The surface that the binder covers on endoribonuclease YbeY, from Gammaproteobacteria, is built from helices, a little strand and the loops around them. It mixes acidic and basic side chains with polar groups, exposed backbone and a few nonpolar patches. The binder is a 64-residue miniprotein.

Target sequence: MTELGVSVQRAGAGGGVPSTRLLKDWARAAWRAESRSADVVVRITGERESRRLNRDYRGKDRPTNVLSFASEPLPGIGDSHVGDLVICAPVVLREAAEQGKSPEAHWAHMVVHGMLHLQGHDHENDADAAAMEALETEILTGLGFPAPYADDETP

Starting binder: PKRISLTGPSLSKRYIRALAKKMRRRGVKELVFIISADDATPDMRAFMRELEREFGFVTFEIRR

Predicted complex (target, then binder):
Amino acid sequence: MTELGVSVQRAGAGGGVPSTRLLKDWARAAWRAESRSADVVVRITGERESRRLNRDYRGKDRPTNVLSFASEPLPGIGDSHVGDLVICAPVVLREAAEQGKSPEAHWAHMVVHGMLHLQGHDHENDADAAAMEALETEILTGLGFPAPYADDETP
Amino acid sequence: PKRISLTGPSLSKRYIRALAKKMRRRGVKELVFIISADDATPDMRAFMRELEREFGFVTFEIRR
Repeated sequence: MTELGVSVQRAGAGGGVPSTRLLKDWARAAWRAESRSADVVVRITGERESRRLNRDYRGKDRPTNVLSFASEPLPGIGDSHVGDLVICAPVVLREAAEQGKSPEAHWAHMVVHGMLHLQGHDHENDADAAAMEALETEILTGLGFPAPYADDETP
Repeated sequence: PKRISLTGPSLSKRYIRALAKKMRRRGVKELVFIISADDATPDMRAFMRELEREFGFVTFEIRR
């Protein structure tokens, strides 16, 4: 039983948010296959809520692109909540424009990144960062997106 | 100048370097990366200096 349950919440209006199907597909692609059933919430929100959560839980009084809130697995329970991703649509869209990325590619990267964090991956040192970035690249290119950390985006 | 705010996954040294190369290819003459003070660790600041030396058109701004 390795199927990931994905619940998508939309906390506000706004164009440029991927379909629920795409968000679920990306989250499932980043699930590194465990021996248990699990579920995650992907919440799409605006700057006000993102800022509040970032301030209250990270001590940073500003919105950010993705926040990951991991939960501890409950022993002996077949299904368990892995955690929540909270993604700020205005920030993601602005970043995609600034960086010259398609919005879809940037959204996918945020979902994949957040999912790997929920599973205990991190980038606190160069070795851990390289390993996580390799996983992100593998997942995103497998979904058909450009490698996000490539030094050269030619042609 | 072109300005890019960096947070989350974008705070990767590889990602930042790739962005600098991309903006150079696009003809950007002045590029400013904006990083919050909370993210400007000593290790990241060393990288910022390295990147400014490597790319003469790049500047980092640390924002409170």

All structures and binding outcomes described here are computed, not measured. Each candidate is made from the incumbent, the best design so far, and is compared with it.

## Candidate 1: K22Y

The mutation K22Y modifies the binder, and its predicted affinity falls sharply. Lys22, in the binder's first helix, lies against the target's Gly100 and hydrogen-bonds to the backbone of Gln99 and Gly100. With tyrosine, the complex cannot be modelled reliably. A flexible chain ending in an amine suits exposed backbone carbonyls, and a rigid, neutral ring is probably a poor substitute.

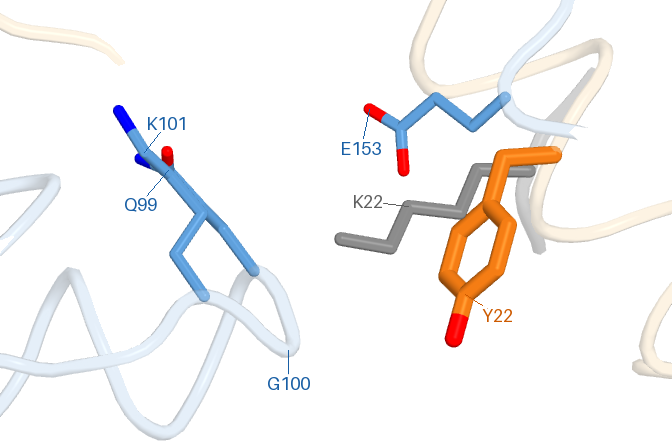
K22Y laid onto the incumbent's pose near Gln99, Gly100 and Lys101, with the old side chain gray, the new one orange and target residues blue. Each close-up shows one of several predicted models, with close polar atoms joined by dashes; a bond that most other predictions lack is treated as absent in the text.

## Candidate 2: R3L/R14W/Y15E/K22Q

Checked in silico, R3L/R14W/Y15E/K22Q looks like a major downgrade. The binder's Arg3 only grazes the target's Glu98, but Arg14 forms a salt bridge with Glu133 and rests on Tyr149. Its neighbour Tyr15 hydrogen-bonds to Gln99 and Lys101 and lies against Pro148 and Tyr149. These side chains change along with Lys22, and no dependable pose emerges, so the blame cannot be placed on any single mutation.

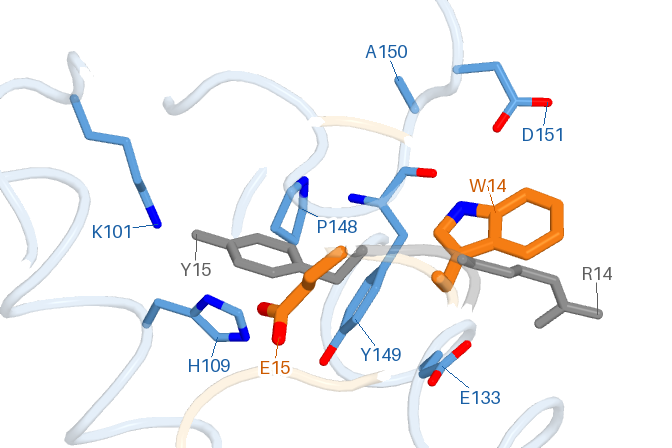
R14W and Y15E laid onto the incumbent's pose, near target residues Lys101, Glu133, Pro148 and Tyr149.

## Candidate 3: K22D

K22D is expected to weaken binding. The short aspartate gives up lysine's hydrogen bonds to the target backbone and merely brushes Gln99. The binder also shifts, losing the contact of its Ile4 with Glu98 and the salt bridge from its Lys21 to Asp151. Taken with the tyrosine result, this suggests that position 22 needs reach and positive charge.

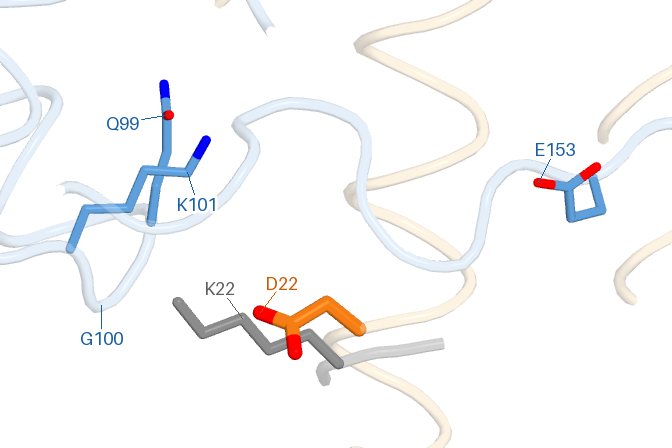
K22D beside the target's Gln99, Gly100, Lys101 and Glu153.

## Candidate 4: A18H

Relative to the incumbent, A18H weakens the predicted association. Ala18, in the first helix, sits against the target's Asp151, whereas histidine hydrogen-bonds to the backbone of Ala150. The new bond does not pay for the change, perhaps because a small side chain lets the helix lie more comfortably against this loop.

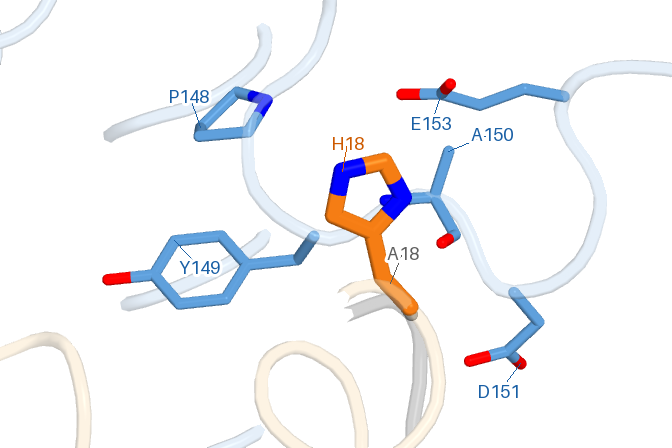
A18H with the target's Tyr149, Ala150 and Asp151.

## Candidate 5: I4L

As a variant of the incumbent, I4L is a weaker binder in the prediction. Either side chain, on the binder's first strand, rests against the target's Glu98. With leucine, however, Ser5 loses its backbone hydrogen bond to Glu98, and Ser10 loses its bond to Gln99. Isoleucine branches close to the backbone and favors strand geometry, so it may hold these neighbours in register.

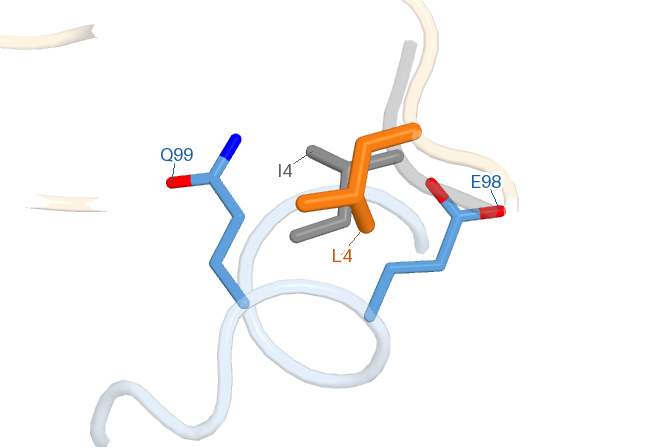
I4L next to the target's Glu98 and Gln99.

## Candidate 6: R3P

If the binder undergoes R3P, the complex is predicted to form far less readily. Arg3 makes only marginal contact with the target's Glu98, yet the proline variant finds no convincing placement. Proline lacks an amide hydrogen and restricts the backbone, so it probably distorts the strand whose flanking residues grip Glu98.

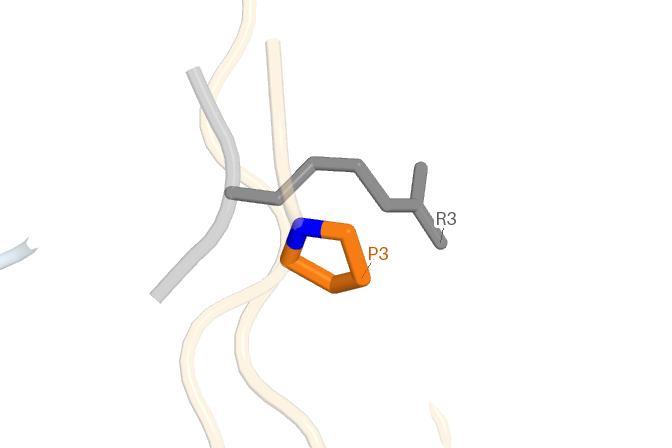
R3P, with no target residue close enough to be drawn.

## Candidate 7: S10T

With S10T, the binder's predicted affinity rises. Ser10, in the loop after the first strand, hydrogen-bonds to the target's Gln99. Threonine gives up that bond and only skims Asn65, Glu95, Gln99 and His106, while the binder's Tyr15 gains contact with His109. The added methyl group may settle the loop and the adjoining helix, though the contacts explain the gain only in part. This candidate becomes the incumbent.

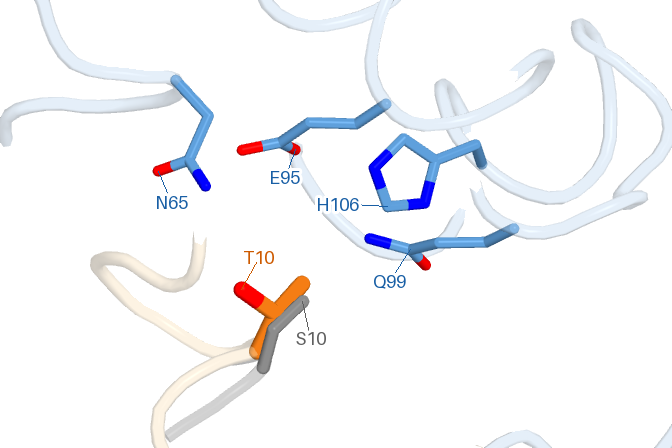
S10T among the target's Asn65, Glu95, Gln99 and His106.

## Candidate 8: K2H/S5H/K21R/K22R

In silico, K2H/S5H/K21R/K22R looks like an upgrade. On the first strand, His2 keeps lysine's hydrogen bond to the backbone of the target's Glu98. His5 retains serine's backbone bond to that residue and adds side-chain hydrogen bonding and packing.

In the helix, the arginines conserve charge but make looser contacts. Arg21 loses the salt bridge to Asp151, and Arg22 loses the bonds to the Gln99 and Gly100 backbone, while the binder's Arg26 comes to rest on Gly100. The fuller grip on Glu98 is a plausible source of the gain, but no mutation is tested alone. All four carry forward in the new incumbent.

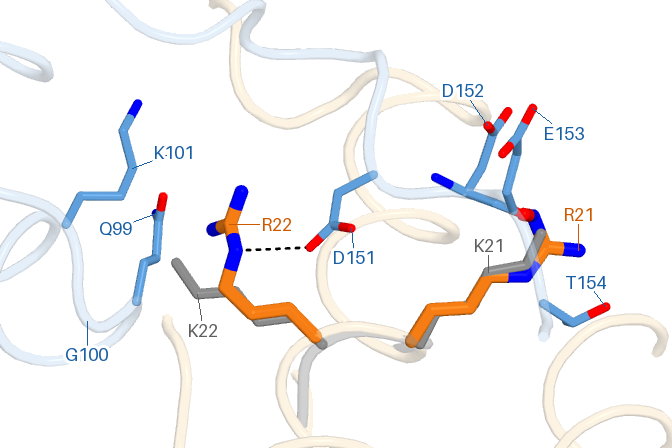
K21R and K22R near the target's Gln99, Gly100, Asp151 and Glu153.

## Candidate 9: T7S

T7S is expected to leave binding about as it is. Thr7, in the binder's loop, hydrogen-bonds to the target's Thr64 and, through its backbone, to Asn65. Serine keeps the backbone bond and trades Thr64 for Glu95. Either small hydroxyl side chain apparently finds a partner here, and the incumbent keeps threonine.

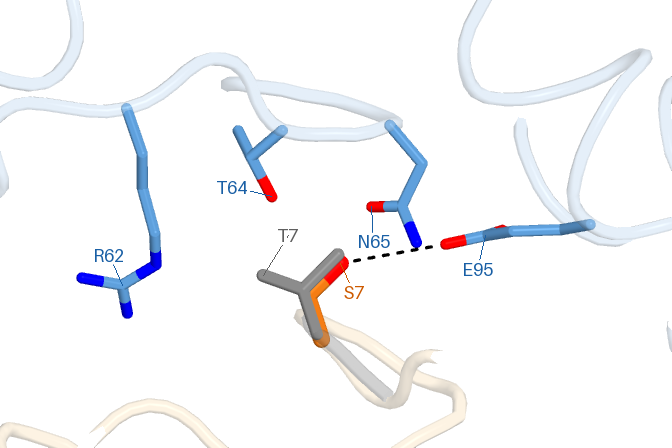
T7S with the target's Thr64, Asn65 and Glu95.

## Candidate 10: P9Q/K13L/R22A/R26Q

Against the incumbent, P9Q/K13L/R22A/R26Q greatly weakens the modelled association. The binder's Pro9 nestles against the target's Asn65, Val66, Met110 and His113, and Arg26 hydrogen-bonds to the backbone of Gly100. Lys13 lies at the edge of Asp126, and Arg22 makes only glancing contacts. The variant has no trustworthy pose. Crowding at position 9 and the loss of positive charge along the helix could each contribute, but cannot be separated.

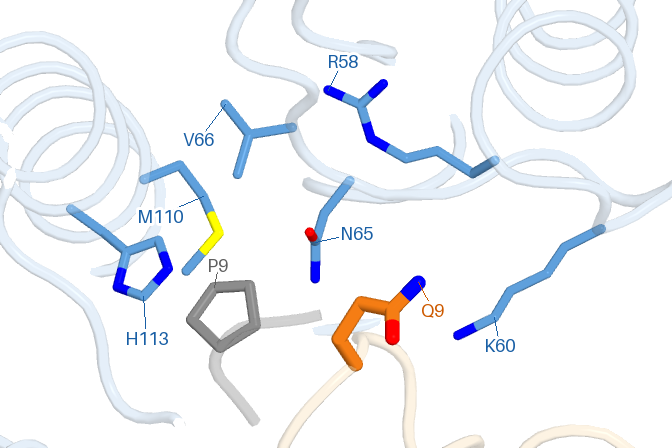
P9Q laid onto the incumbent's pose, near the target's Asn65, Val66, Met110 and His113.

## Candidate 11: K13Q

The K13Q variant is predicted to be a weaker binder. Lys13, at the start of the first helix, is only loosely in touch with the target's Asp126, and glutamine makes no lasting contact at all. Opposite charges attract even without a tight salt bridge, which may be why a neutral replacement costs something.

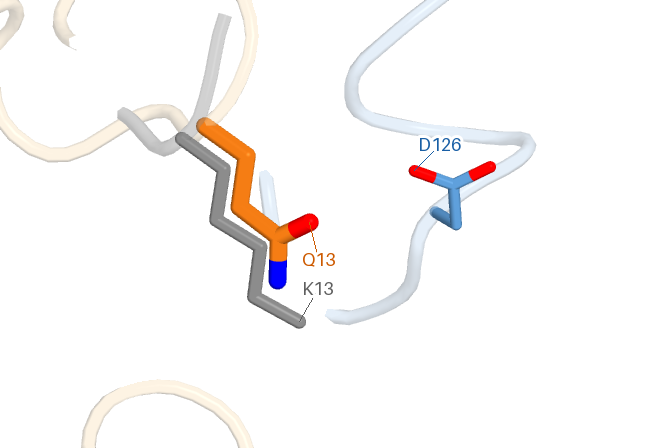
K13Q near the target's Asp126.

## Candidate 12: M23S

If the binder takes on M23S, the complex is expected to form less readily. Met23, in the first helix, leans on the target's Gln99, while serine no longer holds any contact with the target. The binder also loses the packing of Arg26 on Gly100 and the salt bridge from Asp38 to Arg62. Methionine's nonpolar bulk probably helps seat the helix, with effects that reach across the interface.

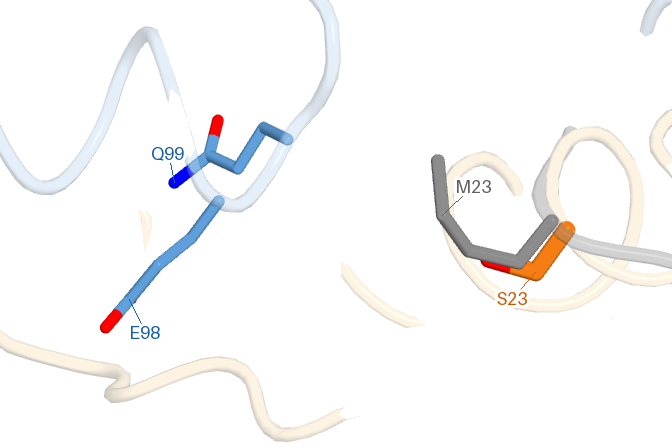
M23S beside the target's Glu98 and Gln99.

## Candidate 13: D38W

D38W alters the loop after the binder's second strand, and predicted affinity falls. Asp38 lies against the target's Lys60 and forms a salt bridge with Arg62. Tryptophan spreads over Lys60, Asp61 and Arg62 but cannot pair with a positive charge. On this basic loop, broader contact seems to be worth less than charge complementarity.

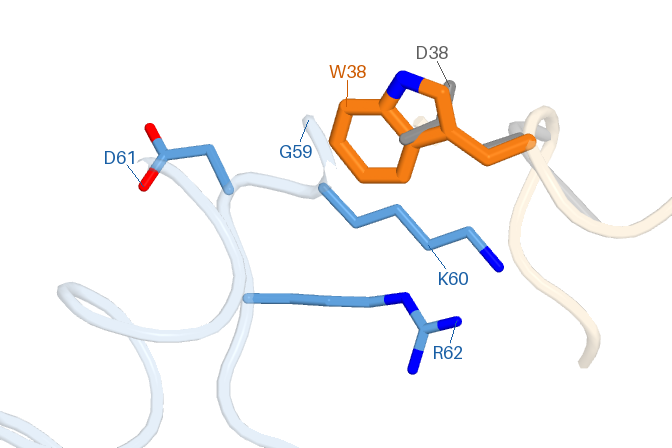
D38W against the target's Lys60, Asp61 and Arg62.

## Candidate 14: D39Q

Evaluated computationally, D39Q looks like a severe downgrade. The binder's Asp39 forms salt bridges with the target's Lys60 and Arg62, whereas glutamine scarcely reaches Arg62. The binder's Ser36 also stops packing on Arg62, and a new hydrogen bond from Thr7 to Asn65 does not compensate. Since glutamine is still polar, the missing negative charge is the likely cause.

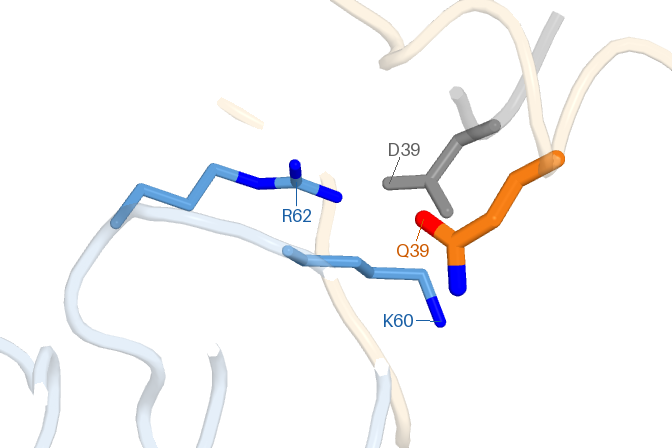
D39Q near the target's Lys60 and Arg62.

## Candidate 15: D39R

D39R is expected to weaken binding markedly. Arginine brings positive charge to the target's Lys60 and Arg62 and, unlike aspartate, makes no stable contact. Ser36 again loses its packing on Arg62, and although the binder's Asp38 picks up a salt bridge to Lys60, it does not rescue the design. The neutral and reversed charges together point to a need for an acid at position 39.

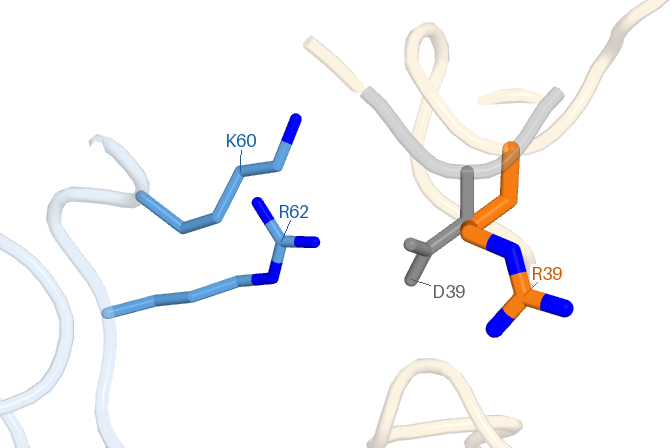
D39R near the target's Lys60 and Arg62.

## Candidate 16: R14F

Compared with the incumbent, R14F greatly weakens the computed association. The binder's Arg14 rests on the target's Tyr149. Phenylalanine might in principle stack on that ring, but no reliable complex is obtained. Arginine can lie against an aromatic face while offering positive charge to nearby Glu133, its partner in the starting design, and phenylalanine cannot do both.

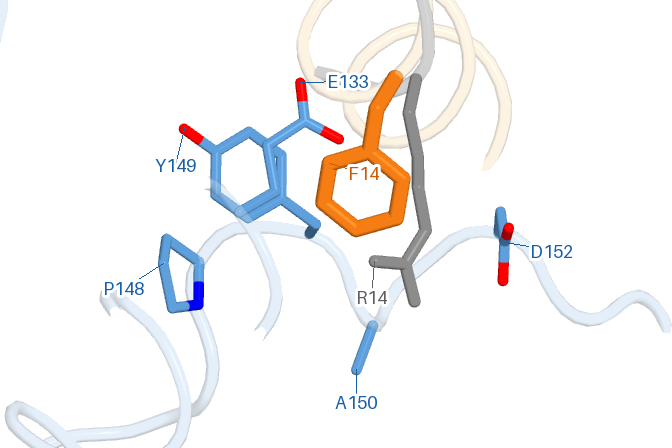
R14F laid onto the incumbent's pose, near the target's Glu133, Pro148 and Tyr149.

## Candidate 17: P9A

As a variant of the incumbent, P9A is predicted to be a stronger binder. Pro9, in the binder's loop, contacts the target's Asn65, Val66, Met110 and His113. Alanine keeps the packing on Met110 and His113 and makes a backbone hydrogen bond to Asn65, while the binder's Gly8 gains one to Thr64. Removing the proline ring frees an amide hydrogen and probably lets the loop align with the target. This candidate becomes the incumbent.

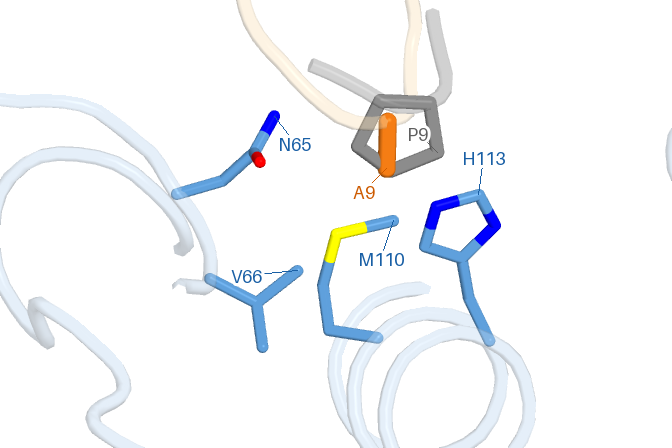
P9A with the target's Asn65, Val66, Met110 and His113.

## Candidate 18: R14L

If the binder undergoes R14L, its complex is predicted to form much less readily. In the incumbent, Arg14 forms a salt bridge with the target's Glu133 and packs on Tyr149. With leucine, the binder's placement becomes uncertain. Neither an aliphatic nor an aromatic replacement serves, which suggests that nonpolar contact cannot stand in for arginine's charge. The incumbent stays.

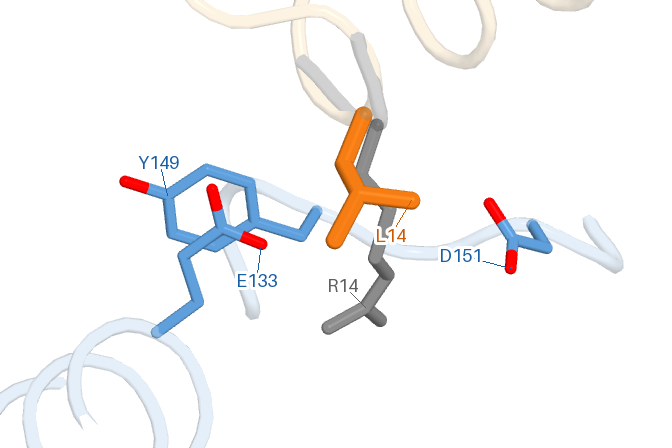
R14L laid onto the incumbent's pose, near the target's Glu133, Tyr149 and Asp151.

## The final design and the target's preferences

The best design is candidate 17, which carries K2H/S5H/P9A/S10T/K21R/K22R. It is predicted to bind far better than the starting design, and its interface is modelled with confidence.

Final binder: PHRIHLTGATLSKRYIRALARRMRRRGVKELVFIISADDATPDMRAFMRELEREFGFVTFEIRR

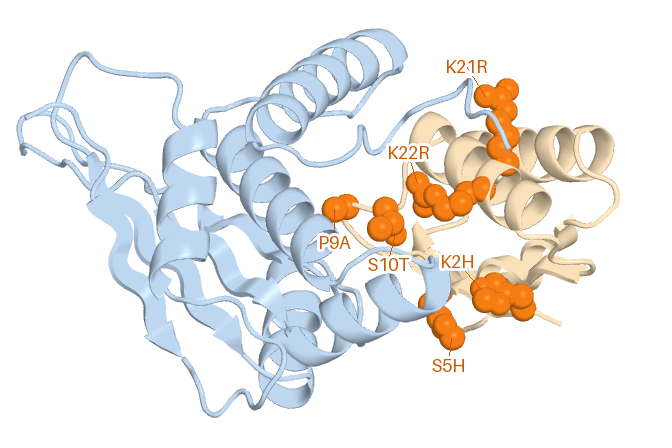
The final complex, with the target pale blue, the binder pale orange and side chains that differ from the start as orange spheres.

The predictions favor matching charge region by region. The binder's first helix should be basic, with Arg14 against the target's Glu133 and Tyr149, and Lys13 near Asp126. In the final model, Arg21 also pairs with Asp151, Arg22 and Arg25 pair with Glu153, and Arg26 bonds to the Gly100 backbone. The target's Lys60 and Arg62 call for the opposite charge, supplied by the binder's Asp38 and especially Asp39.

Between these regions, the predictions favor close fit and backbone hydrogen bonding. The binder's first strand meets the target's Glu98 through His2, Ile4 and His5, though the histidines are supported only as part of a group. The following loop does best with threonine or serine at 7, alanine at 9 and threonine at 10, lying along Thr64 and Asn65. The helix benefits from a small residue at 18 and nonpolar bulk at 23, against Gln99. Tyr15 spans Gln99, Lys101, His109 and Tyr149, but is never varied alone.

The changes to avoid, by these predictions, are proline at 3, leucine at 4, a neutral residue at 13, a nonpolar one at 14, tyrosine or aspartate at 22, and loss of the acid at 38 or 39.